Nanobody variants against the ascorbate-specific PTS system EIIA component

A phenylalanine sits on one strand of the ascorbate-specific PTS system EIIA component from Gammaproteobacteria, at a site made of leucine- and isoleucine-bearing strands, neighboring loops and an N-terminal helix. This protein is the target, and the binder is a 120-residue nanobody. All structures and binding effects described here are computed predictions, not measurements.

Target sequence: MKLRDSLAENKSIRLQAEANTWQEAVKIGVDLLVAADVVEPRYYQAILDGVEQFGPYFVIAPGLAMPHGRPEEGVKKTGFSLVTLKKPLEFNHEDNDPVDILITHGGGRCQHSPGSGHHADR

Starting nanobody sequence: QVQLVESGGGMVQPGGSLRLSCAASGFSVSSSWMSWVRRAPGKGPEWVSDILGPRGFIWYADSVKGRFTISRDNAKNTLYLQMNSLKPEDTALYYCARIVITSESITEHWGQGTQVTVSS

Numbering is sequential along each chain and follows no antibody scheme. Each design is made from the running best, initially the starting nanobody, and compared with it.

Variant F57P is annotated as affinity-lowering in the prediction. Binder Phe57, in CDR2, rests against target Ile60, Cys110 and His112, whereas the proline variant cannot be placed reliably on the target. Proline removes the aromatic ring and constrains the backbone, and either change could be responsible. Phe57 stays.

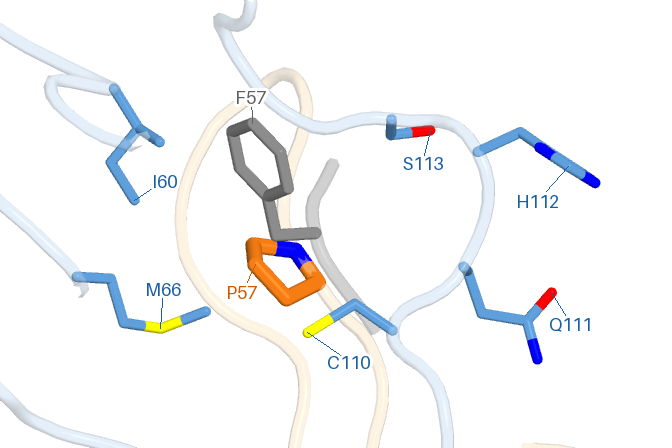
F57P near target Ile60, Met66, Cys110 and His112, with the old side chain gray, the new one orange and target residues blue. Dashes in these pictures mark polar contacts in a single prediction; the text counts only contacts that most of the models share.

With W59R and E108I, the predicted affinity of the binder for the target falls. CDR2 Trp59 lies against target Met66, His105 and the loop from Gly108 to Cys110, while CDR3 Glu108 only grazes target Met1 and Arg4. The variant yields no trustworthy pose. Losing the broad indole surface is a plausible cause, but the two mutations are not separated, and neither is kept.

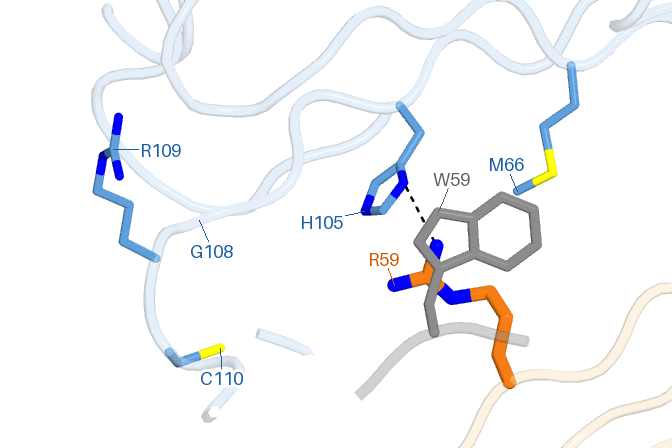
W59R beside target Met66, His105, Gly108, Arg109 and Cys110.

With R55M, this binder is predicted to grip the target better. CDR2 Arg55 only brushes target His112, and the methionine finds no stable partner in this model. Elsewhere, CDR3 Ile106 gains contact with target Leu15. Shedding a positive charge near the target loop that carries Arg109 may help, although the local contacts do not explain the gain. R55M is carried forward.

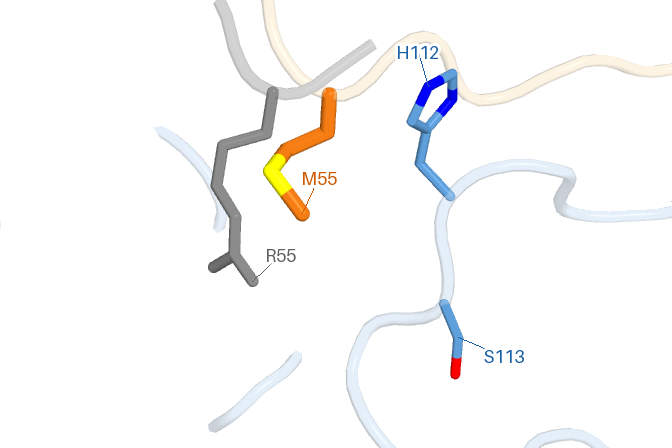
R55M beside target His112 and Ser113.

The modelled grip of the I58F, I101V variant is tighter than before. In CDR2, Ile58 shares a backbone hydrogen bond with target Arg109, and Phe58 instead leans on target Cys110 and Gln111. In CDR3, the smaller Val101 keeps the isoleucine's contacts with target Leu82 and Ile101. Framework Val37 also picks up target Met1. The ring may cover the target loop better, or valine may fit the strands more easily, but neither can be credited alone. Both join the running best.

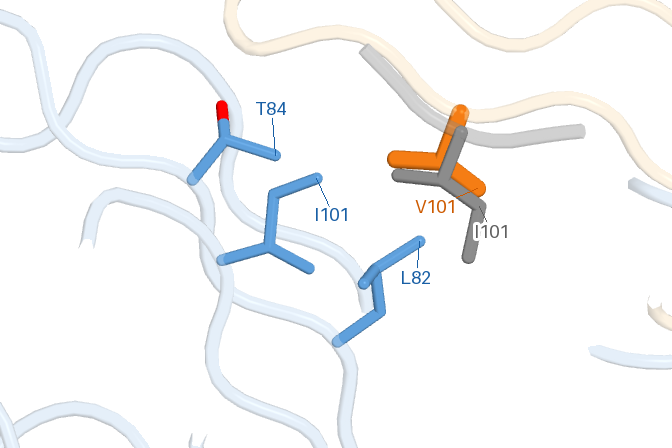
Binder mutation I101V against target Leu82, Thr84 and Ile101.

The design carrying D50L is expected to bind about as strongly as the running best. CDR2 Asp50 scarcely reaches target Phe80, the strand phenylalanine, whereas leucine packs against it. Binder Trp33 meanwhile exchanges Phe80 for target Leu64 and Leu82. The new hydrophobic contact may therefore redistribute packing more than add to it. The mutation is not kept.

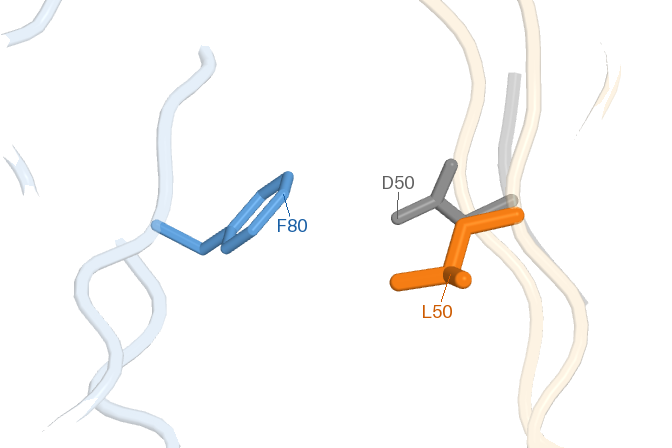
D50L beside target Phe80.

Variant F57Y is predicted to be affinity-preserving. Tyrosine meets the same target residues as binder Phe57 does in the running best: Ile60, Met66 and Cys110. Taken with the proline result, this suggests that an aromatic ring suits the position and that the added hydroxyl contributes little. Phe57 is retained.

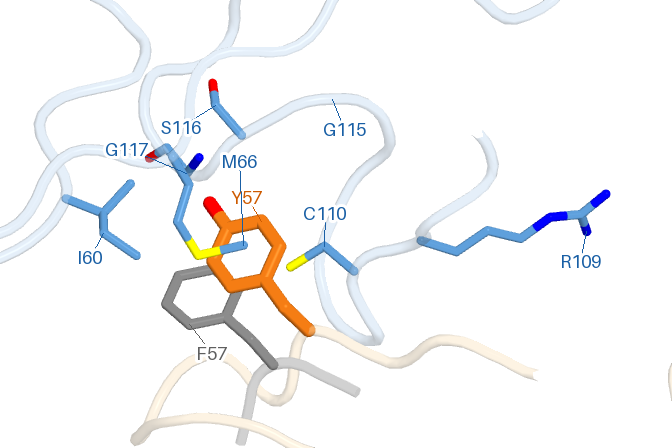
F57Y among target Ile60, Met66, Arg109 and Cys110.

With S35N and S103T, the computed affinity stays about where it was. Neither residue at CDR1 position 35 engages the target consistently. In CDR3, Thr103 keeps the serine's backbone hydrogen bonds to target Gln16 and Thr84, adds a hydrogen bond to Gln16 and touches target Asp100. The pose shifts, so that binder Asp50 bonds to target His105 while framework Val37 and Pro45 leave target Met1. Gains and losses may cancel, and the pair is set aside.

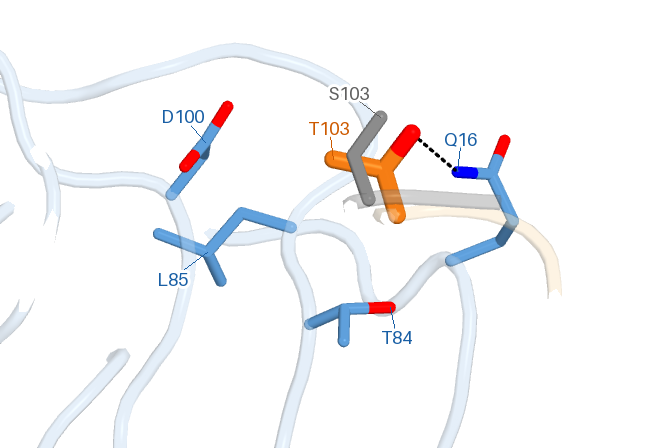
S103T near target Gln16, Thr84, Leu85 and Asp100.

With S103I, this binder is modelled to grip the target worse. Isoleucine preserves the backbone hydrogen bond to target Thr84 but loses the one to Gln16. Binder Glu108 also loses its bond to the backbone of target Arg4, although framework Trp47 gains target Leu7. A purely hydrocarbon side chain probably offers these polar surroundings nothing in exchange for the lost bond. Ser103 stays.

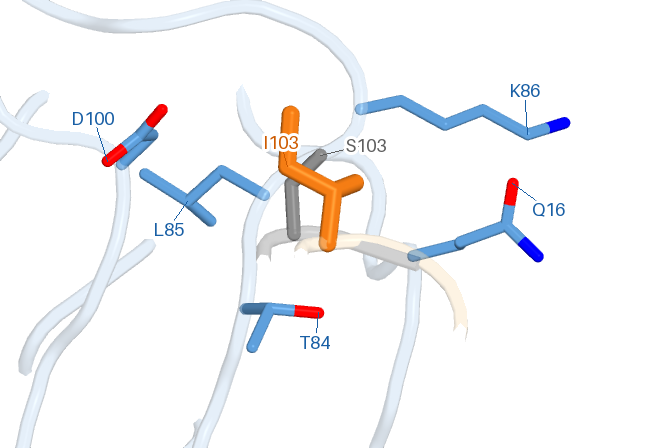
S103I near target Gln16, Thr84, Lys86 and Asp100.

The I106N variant's predicted grip on the target is far looser than before. CDR3 Ile106 nestles against target Ile13, Leu15 and Leu82, all nonpolar strand residues. With asparagine, no dependable bound arrangement emerges. The likely reason is that an amide pressed onto this patch would give up water without finding side chains to hydrogen-bond with. Ile106 is retained.

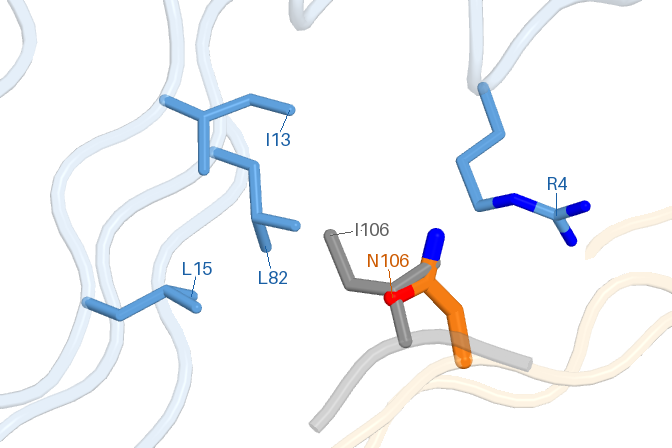
I106N with target Arg4, Ile13, Leu15 and Leu82.

The I106V design is computed to bind about as strongly as the running best. The shorter valine loses close packing with target Ile13, Leu15 and Leu82 and makes a backbone hydrogen bond to target Arg4. Framework Trp110 loses its bond to the backbone of target Met1. Set beside asparagine, valine suggests that nonpolar character matters more here than the exact contacts of isoleucine. The running best is unchanged.

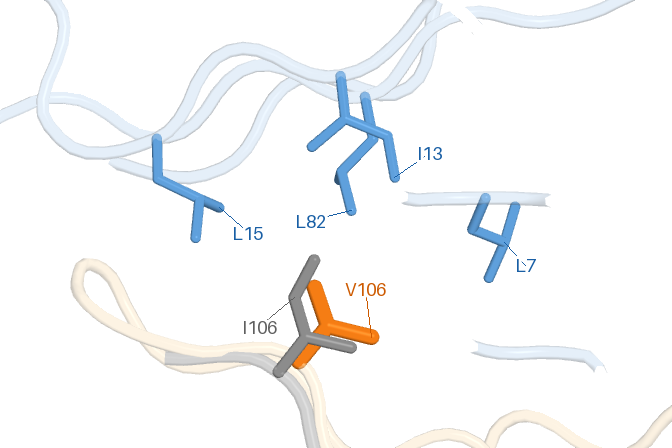
I106V with target Leu7, Ile13, Leu15 and Leu82.

Variant T102S is annotated as preserving predicted affinity. CDR3 Thr102 only skims target Thr84 and Ile101, and serine does likewise, so the threonine methyl group appears to contribute little. In CDR2, Phe57 gains target His112 while Phe58 loses target Cys110. The mutation is not carried forward.

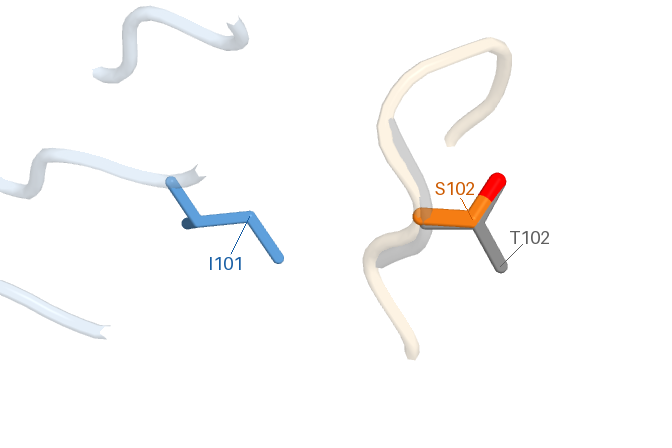
T102S beside target Ile101.

With V101T, the modelled affinity of the binder for the target falls. Threonine has nearly the shape of valine and still contacts target Leu82 and Ile101. Binder Val37 and Phe58 lose target Met1 and Cys110, respectively, but both losses also occur in the neutral S35N, S103T design. A likelier cause is the cost of placing a hydroxyl against hydrocarbon side chains. Val101 stays.

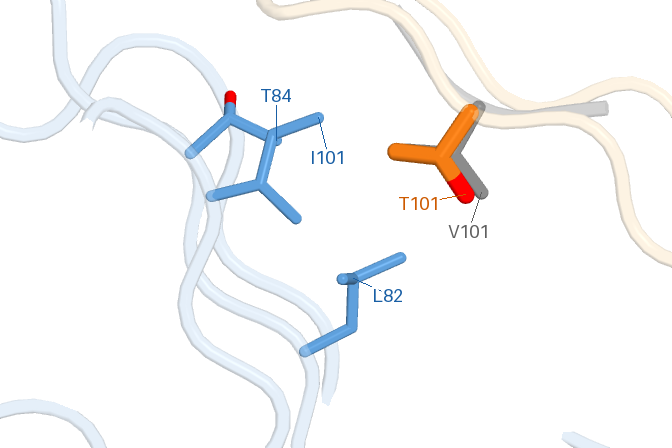
Binder mutation V101T against target Leu82, Thr84 and Ile101.

With S103R and S105T, this binder is expected to grip the target about the same. Binder Arg103 gives up the backbone hydrogen bond to target Gln16 and keeps the one to Thr84. It also stretches along target Thr84, Leu85, Pro88 and Asp100, bonds to the Lys86 backbone and forms a salt bridge with Asp100. CDR3 position 105 stays at the fringe of target Leu15. The new contacts may only repay the lost bond and the cost of ordering a long, charged side chain. Neither mutation is kept.

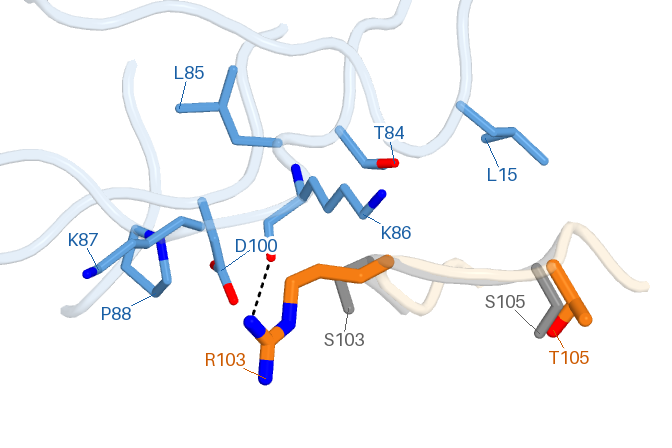
S103R and S105T with target Leu15, Thr84, Leu85, Lys86, Pro88 and Asp100.

The D50N variant's computed grip is tighter than before. Like the aspartate, CDR2 Asn50 makes only glancing contact with target Phe80, and the changes appear elsewhere. Binder Leu52 gains target Met66, binder Phe57 trades target Ile60 for His105 and Gly108, and framework Val37 leaves target Met1. Removing a charge beside a hydrophobic surface may help CDR2 settle. Leucine also removes it, without benefit, so a compact polar group may matter too. D50N enters the running best.

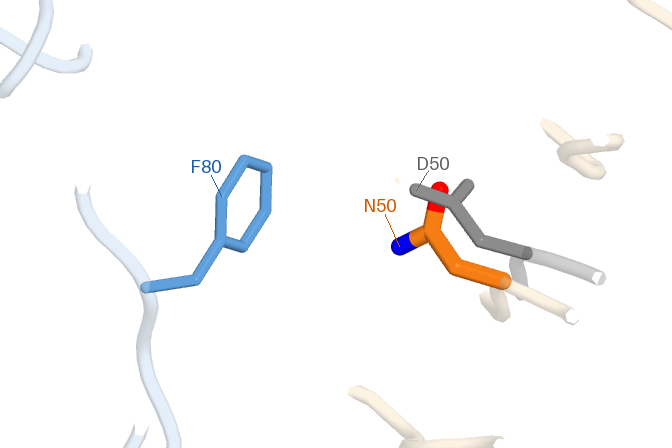
D50N beside target Phe80.

The W33Y design is predicted to bind far more weakly than the running best. CDR1 Trp33 spans target Phe80 and Ile103, whereas tyrosine reaches only Ile103. The CDR2 contacts that accompanied D50N also revert, with Leu52 leaving target Met66 and Phe57 returning from target His105 and Gly108 to Ile60. The larger indole seems both to bridge the strands and to support the placement of CDR2. Trp33 is retained.

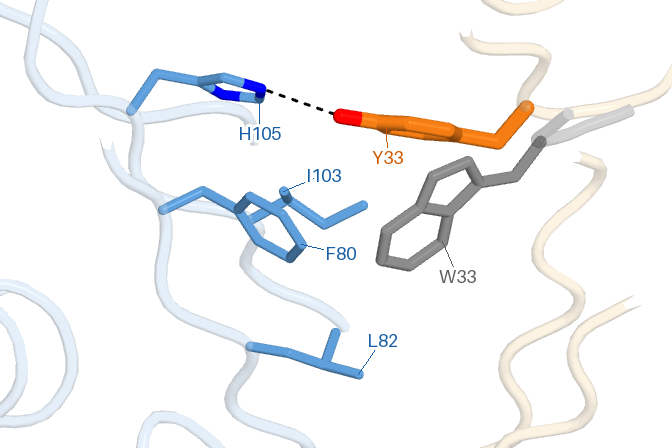
W33Y against target Phe80, Leu82, Ile103 and His105.

Variant L52V is annotated as affinity-preserving in the model. CDR2 Leu52 sits against target Met66, while the shorter valine merely grazes target Leu64. Binder Trp59 takes up contact with Met66 and binder Met55 reaches target His112, so neighbors may compensate for the smaller side chain. Leu52 stays.

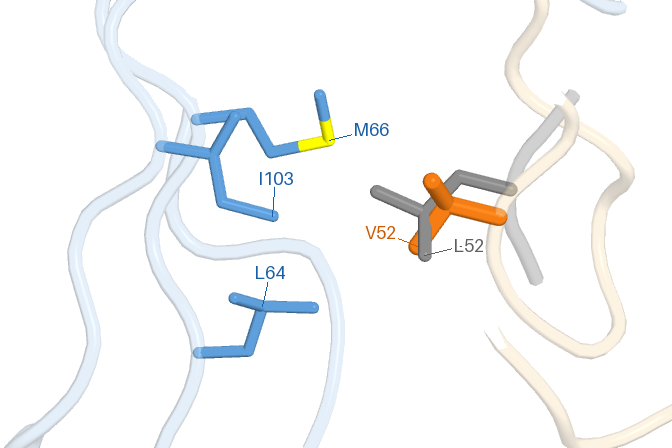
L52V near target Leu64, Met66 and Ile103.

The best design overall carries D50N, R55M, I58F and I101V. It is predicted to bind far better than the starting nanobody, and its interface is modelled with moderate confidence.

Final nanobody sequence: QVQLVESGGGMVQPGGSLRLSCAASGFSVSSSWMSWVRRAPGKGPEWVSNILGPMGFFWYADSVKGRFTISRDNAKNTLYLQMNSLKPEDTALYYCARIVVTSESITEHWGQGTQVTVSS

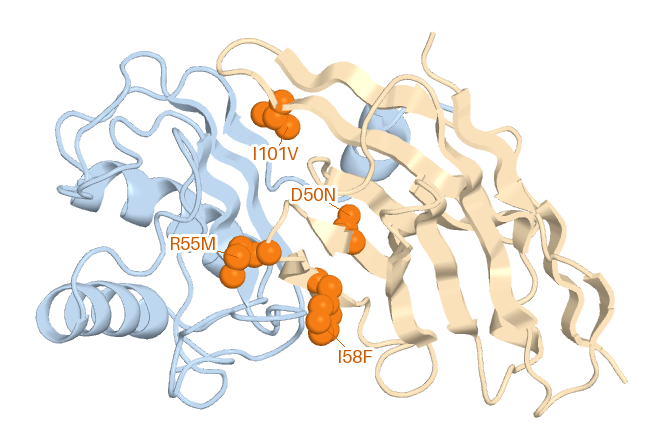
The whole final complex, with the target pale blue, the binder pale orange and the side chains changed by D50N, R55M, I58F and I101V as orange spheres.

The predictions favor a binder that covers the target's hydrophobic strands with nonpolar side chains. This means tryptophan at binder position 33 over target Phe80 and Ile103, an aliphatic residue such as valine at 101 against target Leu82 and Ile101, and isoleucine or valine at 106 near target Ile13 and Leu15. Binder position 103 makes backbone hydrogen bonds at the polar margin, where serine suffices and threonine or arginine is tolerated in the pairs tried.

In CDR2, the predictions favor neutral residues over the starting charged ones, with asparagine at 50 and methionine at 55. In the final model, binder Phe57 and Phe58 line the target loop from Gly108 to Gln111, and binder Trp59 lies on target Thr78 and Phe80. Of these aromatic positions, only 57 is varied alone, and it accepts phenylalanine or tyrosine. Binder positions 52 and 102 tolerate slightly smaller side chains. The changes to avoid, by prediction, are above all tyrosine at 33 and a polar residue such as asparagine at 106, followed by proline at 57, threonine at 101, isoleucine at 103 and the combination of W59R with E108I.